Scientist: The target is barstar, the barnase inhibitor: MTQVVVTLDLDGVTDKAGLMDAVARTLALPDWFGRNWDALLDSLSDPSVWPREAADRGLLLVVTGWRPYADGRPEEWRMAREVLTEAADRTGPLTVALALE

The starting design is a 68-residue minibinder: DEKEKKEKQFLTALAIIIEIFYEEFKKKGLSEEEFKKAIKGILKKVIEQYEKKGIIDTSEVKKAYGLN

The two are predicted to dock like this:
Amino acid sequence: MTQVVVTLDLDGVTDKAGLMDAVARTLALPDWFGRNWDALLDSLSDPSVWPREAADRGLLLVVTGWRPYADGRPEEWRMAREVLTEAADRTGPLTVALALE
Amino acid sequence: DEKEKKEKQFLTALAIIIEIFYEEFKKKGLSEEEFKKAIKGILKKVIEQYEKKGIIDTSEVKKAYGLN
């Protein structure tokens, strides 16, 4: 059995706040999630805060709809990608993929 | 396991390729549809090379990118 596939849909996301909302919804993060780059990295690096099945089996996070956000907020996208890459690199159960859609 | 680790490394590399290629497409002023068509061709070739080497099982990657 492979990792649990979860889609992080960035359609309609236009800024950092929207990105953090999308992540919090997608991973069912608790209300105390700090909604900043450090908090994002911590949450993605800590399987104990992920949905149970993903925490147990590993998480394949598939990012969709990212190109308009990357175009409109290239600096924020760069930060987001750096955080996603670092989280995946340091967290064995986490894999991140960019979708074409 | 070792297979999952190599698959993870492969997907990470593909994400980097997709971003680099998208930046190049934007510089050239090409359309979204031109980008998608071109990048799917590139990903297919890269995935086929890894299949030939036997390094990873590419079936899930192909599904993720609509290349089945």

Where does it sit?

Colleague: Every structure and binding outcome here is a computational prediction, not a measurement. The binder's first helix runs across the target's strand residues Thr95 and Leu98 toward its helical residues Trp66, Arg67, Asp71 and Arg81. The second helix meets target Arg67 and Leu100, and the third reaches Leu98 and Leu100. Each trial modifies the baseline, the best design so far.

Scientist: Would you expect A15E, I39K and L43V to help the binder engage?

Colleague: No, they should hinder it. Binder Ala15 rests against target Leu98, and binder Ile39 and Leu43 against target Leu100. The variant has no reliable placement. Putting charges beside these leucines is plausibly costly, but no substitution is isolated.

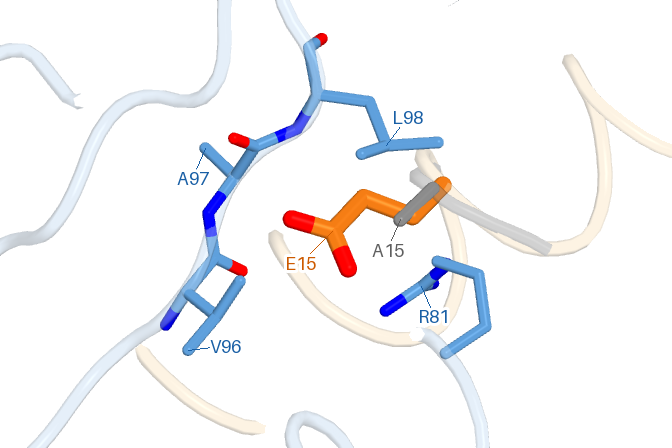
A15E overlaid on the earlier pose, with the old side chain gray, the new one orange, and target Arg81, Val96, Ala97 and Leu98 blue. Throughout, dashed lines are the polar contacts of just the one model drawn; a bond that most other predictions lack is treated as absent in the text.

Scientist: Does S59T give better affinity than the baseline has?

Colleague: No, predicted affinity is about equal. Neither serine nor threonine at this third-helix position keeps contact with the target, and the baseline stays.

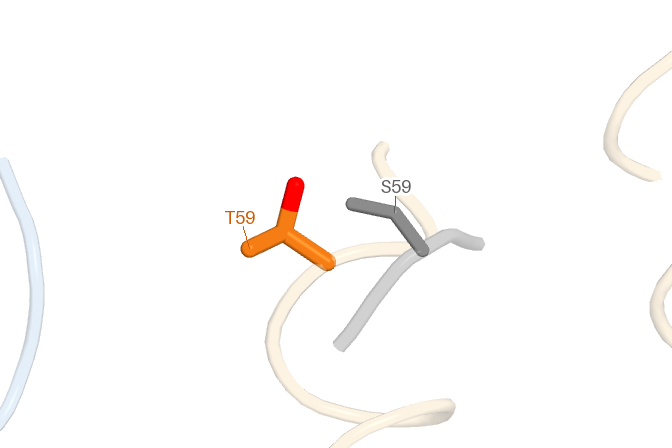
S59T, with no target residue near enough to draw.

Scientist: Are E4K, F35Y and L43P predicted to strengthen or weaken binding?

Colleague: To weaken it. In the baseline, binder Glu4 grazes the target's N-terminus, Phe35 lies against target Arg67, and Leu43 meets target Leu100. The variant's position is uncertain. Proline lacks the backbone hydrogen a helix needs, so I suspect it disrupts the second helix.

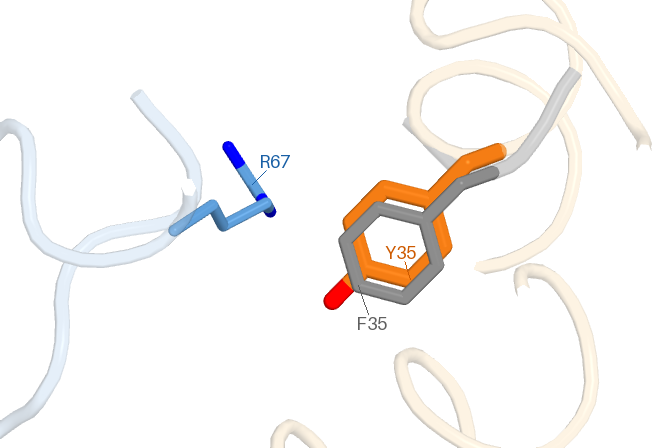
F35Y beside target Arg67.

Scientist: Suppose I introduce E4K, E19Y and F35L. What happens?

Colleague: Predicted binding decreases, and no dependable bound arrangement emerges. Binder Glu19 ordinarily forms a salt bridge with target Arg81 and a hydrogen bond with target Trp77. Tyrosine cannot supply that charge, a plausible cost, though the other substitutions may contribute.

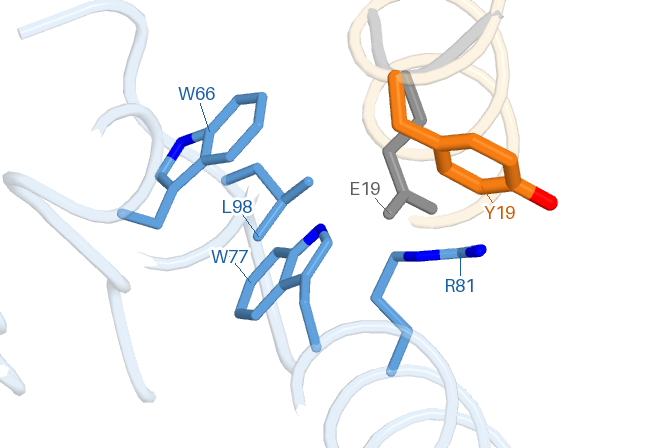
E19Y among target Trp66, Trp77, Arg81 and Leu98.

Scientist: Is a variant with E32P, F35R and K36L likely to gain or lose affinity?

Colleague: Likely to lose it. Binder Glu32 and Lys36 normally pair with target Arg67 and Glu101, respectively. Both binder charges go, and Phe35 becomes a positive residue that might repel target Arg67. That is inference, since the variant cannot be placed confidently.

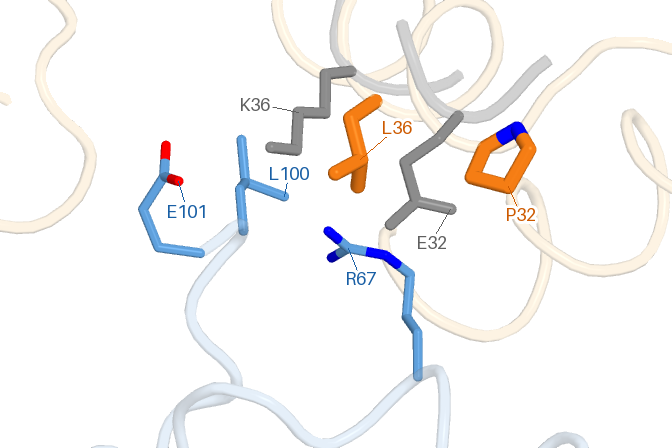
K36L and E32P overlaid on the earlier pose, with target Arg67, Leu100 and Glu101.

Scientist: Which binds more tightly, the A15T variant or the baseline?

Colleague: The variant, by a large predicted margin. Threonine keeps alanine's packing against target Leu98 and adds a hydrogen bond to its backbone. A small side chain with both a methyl and a hydroxyl seems well suited to this strand. Binder Leu11 also gains target Leu60, and binder Tyr65 gains target Ala99, while the salt bridge to target Glu101 goes. This becomes the baseline.

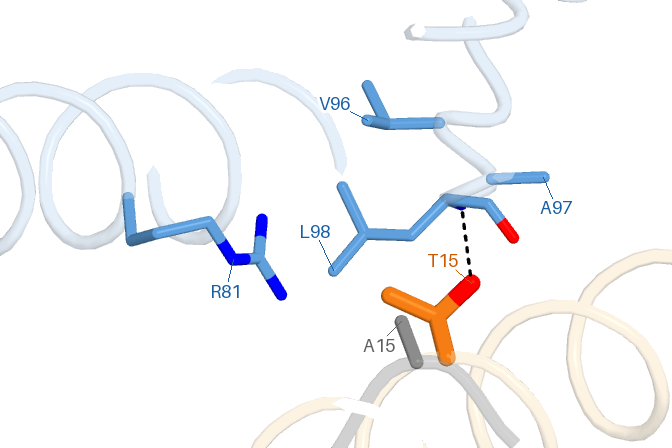
A15T with target Arg81, Val96, Ala97 and Leu98.

Scientist: Would you expect E32K, F35I and Y65T to help engagement?

Colleague: No, they should hinder it greatly. Target Arg67 loses both its salt bridge with binder Glu32 and its packing with binder Phe35. In the third helix, the short threonine loses tyrosine's hydrogen bond to the target's Leu98 backbone and only skims Ala99 and Leu100. Two patches suffer together, so I cannot apportion the loss.

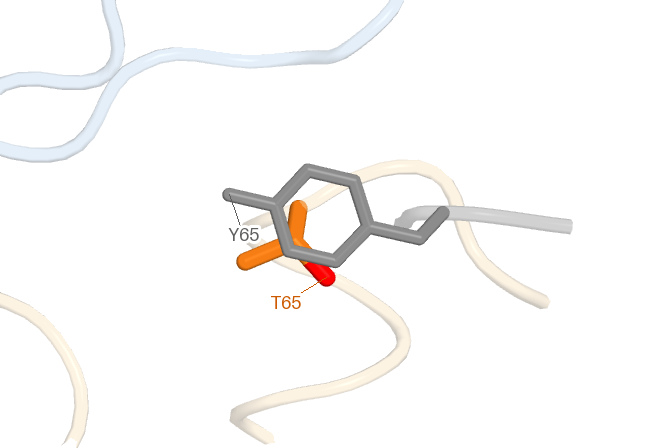
Y65T, with the old binder overlaid on the new pose and no target residue near enough to draw.

Scientist: Do K8I, L11M and L43R give better affinity?

Colleague: No, predicted affinity is far poorer, with no trustworthy placement. Binder Lys8 hydrogen-bonds to the target backbone at Ala88, Thr91, Gly92 and Leu94, which isoleucine's side chain cannot do. Changing binder Leu11, against target Leu60 and Thr95, or putting arginine near target Leu100 could also hurt.

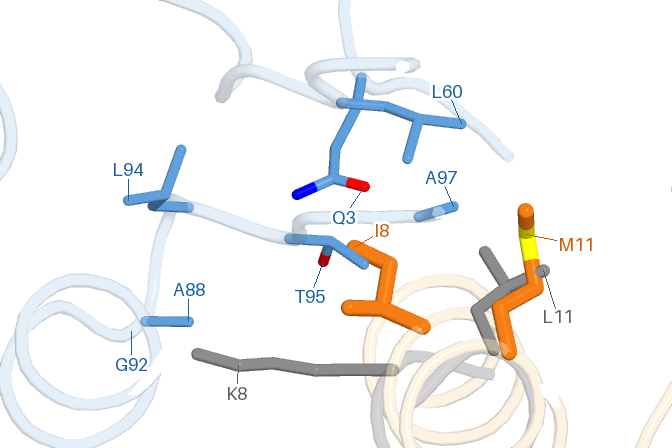
K8I and L11M overlaid on the earlier pose, with target residues including Leu60, Ala88, Gly92, Leu94 and Thr95.

Scientist: Are F35Y, K36V and A64I predicted to strengthen or weaken binding?

Colleague: To strengthen it. Binder Tyr35 still lies against target Arg67, valine at 36 removes a positive charge near that arginine, and binder Ile64 reaches target Val62, where alanine had no steady contact. The first helix also gains packing against target Met1 and Leu98. Less repulsion and more hydrophobic contact could both help, but neither is isolated. All three substitutions join the baseline.

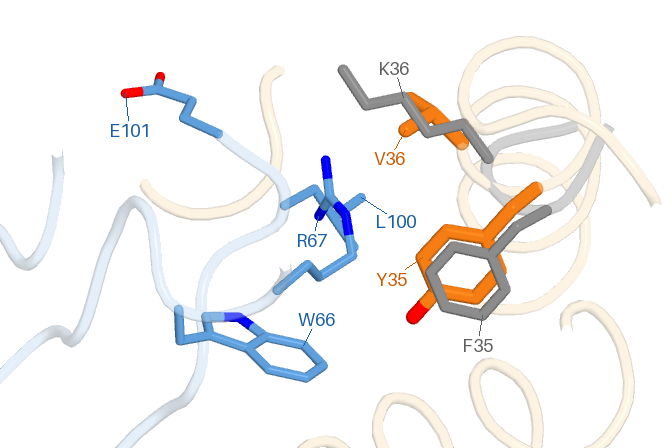
F35Y and K36V with target Trp66, Arg67, Leu100 and Glu101.

Scientist: If I introduce Y65Q, what happens to binding?

Colleague: It is expected to stay put. Glutamine keeps the hydrogen bond to the target's Leu98 backbone, adds one to its Leu100 backbone, and lies against Ala99 instead of Leu100. The trade seems even, and the baseline keeps tyrosine.

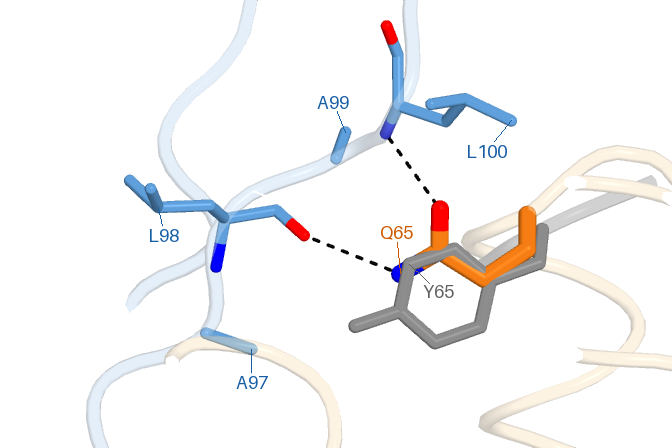
Y65Q beside target Ala97, Leu98, Ala99 and Leu100.

Scientist: Is the E4N variant likely to gain or lose affinity?

Colleague: Likely neither. Binder Glu4 now hydrogen-bonds to target Thr2, while asparagine makes no lasting contact. Those bonds at the chain's end apparently add little. The baseline stands.

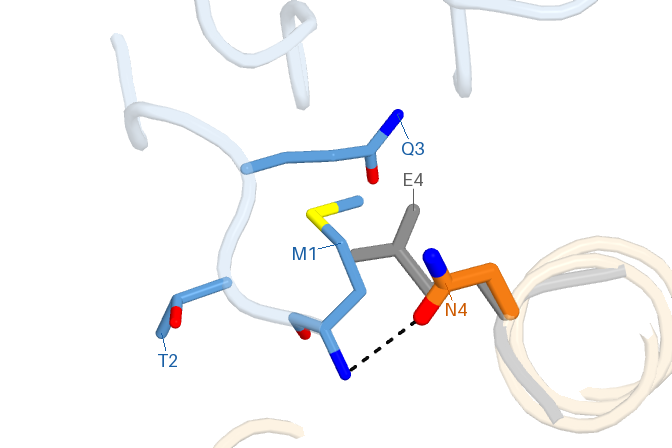
E4N near target Met1, Thr2 and Gln3.

Scientist: Compare a variant carrying T12K, Y22F and I56A with the baseline. Which binds more tightly?

Colleague: The baseline is predicted to. Binder Phe22 still rests on target Trp66 and Arg67 but lacks the hydroxyl that bonds to target Asp71. Binder Lys12 gains a salt bridge with target Asp89, apparently without compensating. The hydroxyl is a suspect, though shrinking binder Ile56, in a loop with no steady target contact, could affect the fold.

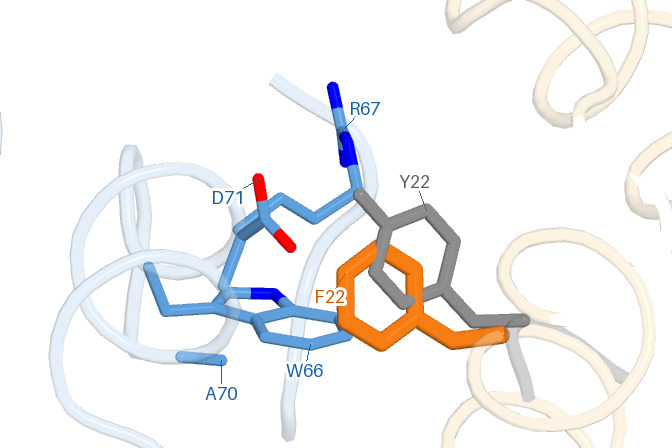
Y22F with target Trp66, Arg67, Ala70 and Asp71.

Scientist: Should K53R help the binder engage?

Colleague: No, modelled engagement seems unaffected, so it is not kept. Neither residue at this second-helix position holds on to the target. Binder Tyr65 loses its hydrogen bond to target Leu98, which suggests that bond is dispensable.

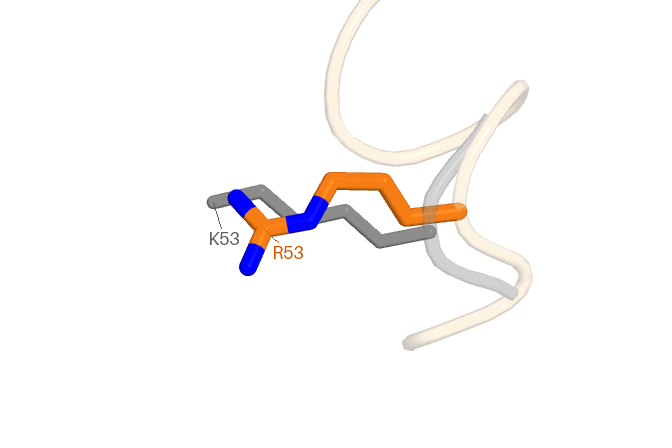
K53R, with no target residue close enough to show.

Scientist: Do T15L, Y22W and I64L improve on the baseline's affinity?

Colleague: No, computed affinity is much poorer. Binder Leu15 touches more of the target, including Arg81, Thr85 and Val96, but cannot make threonine's hydrogen bond to the Leu98 backbone. Binder Trp22 and Leu64 keep their predecessors' partners. That points toward position 15 without proving it: extra bulk seems a poor replacement for a well-placed hydroxyl.

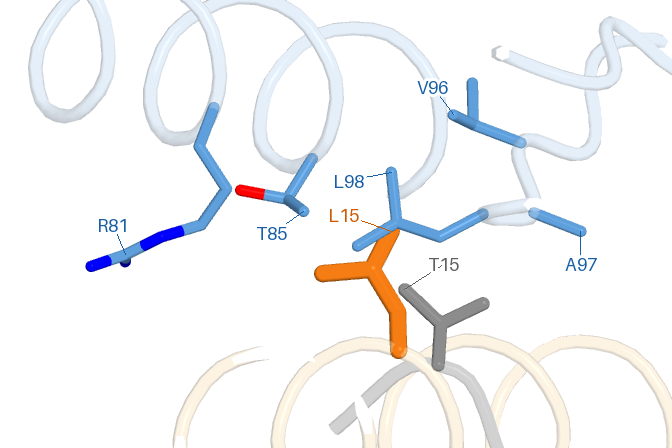
T15L among target Arg81, Thr85, Val96, Ala97 and Leu98.

Scientist: Is E7I predicted to strengthen or weaken binding?

Colleague: Neither; it stays about the same. Binder Glu7 lies against target Met1 and bonds to its backbone, whereas isoleucine only brushes it. Again the target's N-terminus seems to matter little, and the baseline is unchanged.

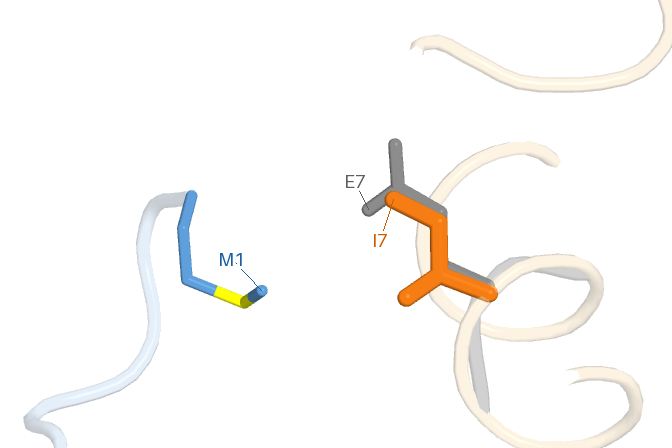
E7I beside target Met1.

Scientist: Say I introduce E7D, Y22Q and E60V. What happens?

Colleague: Predicted binding falls sharply. Binder Gln22 still meets target Trp66 and Arg67 but loses Asp71, and neighbouring binder Ile18 comes away from target Trp66 and Leu98. Binder Asp7 and Val60 still touch target Met1, though the bond to its backbone and the contact with target Val5 go. Losing tyrosine's ring and reach plausibly loosens the first helix's fit.

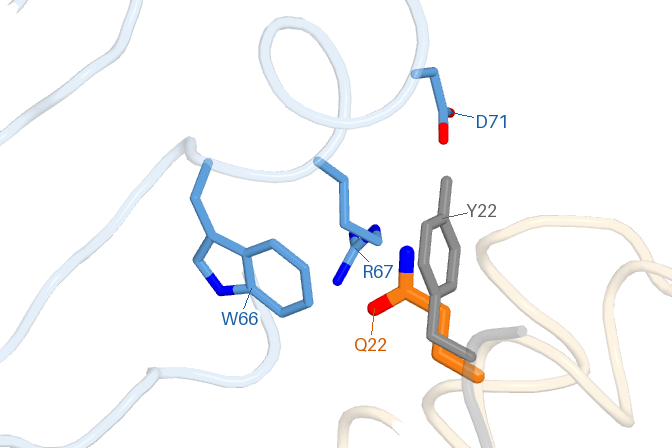
Y22Q with target Trp66, Arg67 and Asp71.

Scientist: With E4A, E7Q and V36K, is affinity likely to rise or fall?

Colleague: Likely to fall a long way. Binder positions 4 and 7 let go of target Thr2 and Met1, and binder Lys36 restores a positive charge near target Arg67. Since single substitutions at 4 and 7 are tolerated, repulsion is a reasonable suspect, although losing both terminal contacts together may also matter.

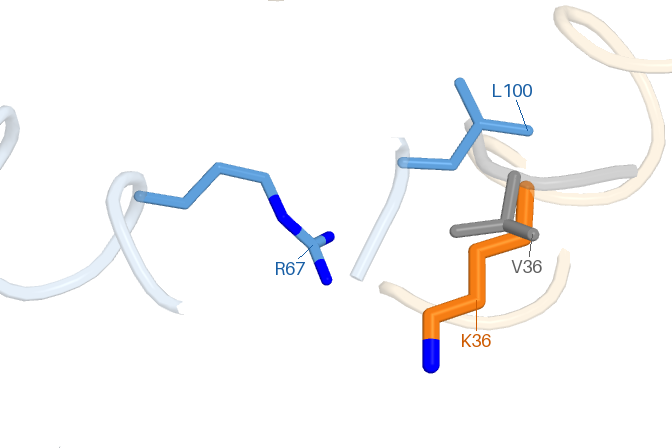
V36K near target Arg67 and Leu100.

Scientist: Which binds more tightly, the baseline or a variant with K8R, K40D and D57E?

Colleague: The baseline, according to the predictions. Binder Arg8 touches target Gln3 and Thr95 but loses lysine's backbone hydrogen bonds, perhaps because its broad, flat tip fits less well. Binder Asp40 also gives up most of lysine's contact with target Leu100, and loop position 57 loses a faint touch on target Met1.

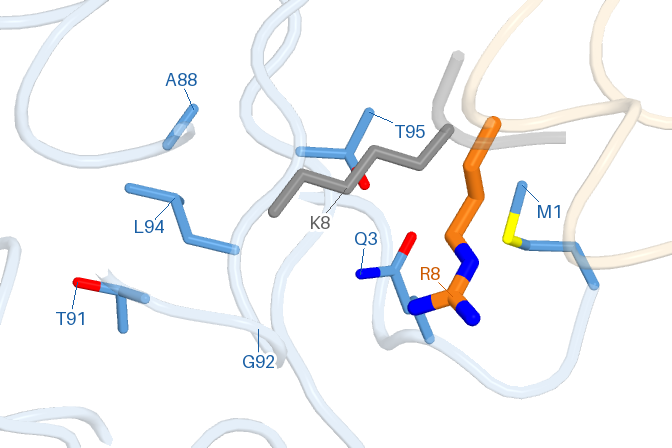
K8R with target residues including Gln3, Ala88, Thr91, Gly92, Leu94 and Thr95.

Scientist: Which design is best overall?

Colleague: The one carrying A15T, F35Y, K36V and A64I. Its interface is confidently modelled, and it is predicted to bind far better than the start: DEKEKKEKQFLTALTIIIEIFYEEFKKKGLSEEEYVKAIKGILKKVIEQYEKKGIIDTSEVKKIYGLN

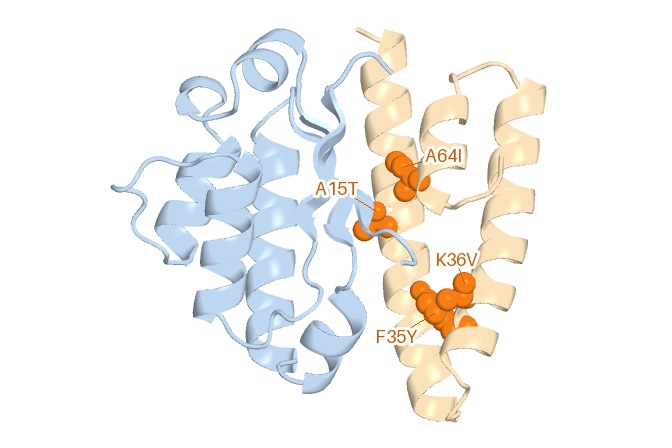
The final complex, with the target pale blue, the binder pale orange, and side chains that differ from the start as orange spheres.

Scientist: So what does this target want from a binder?

Colleague: The predictions most clearly favor threonine at binder position 15, small and able to bond to the target's Leu98 backbone. On the weaker evidence of combined substitutions, they also favor three more first-helix residues: Lys8 for the target backbone from Ala88 to Leu94, Glu19 for target Arg81 and Trp77, and Tyr22 for packing against target Trp66 and bonding to Asp71.

Around target Arg67, they favor an acid at binder position 32, an aromatic ring at 35 and an uncharged residue at 36. Hydrophobic side chains at binder positions 39 and 64 appear to suit target Leu100 and Val62. Binder positions 4, 7, 53, 59 and 65 each tolerate the single substitution tried.

They argue against positive charge near target Arg67, proline in the binder's second helix, bulk or charge at its position 15, and assuming that arginine can stand in for its Lys8.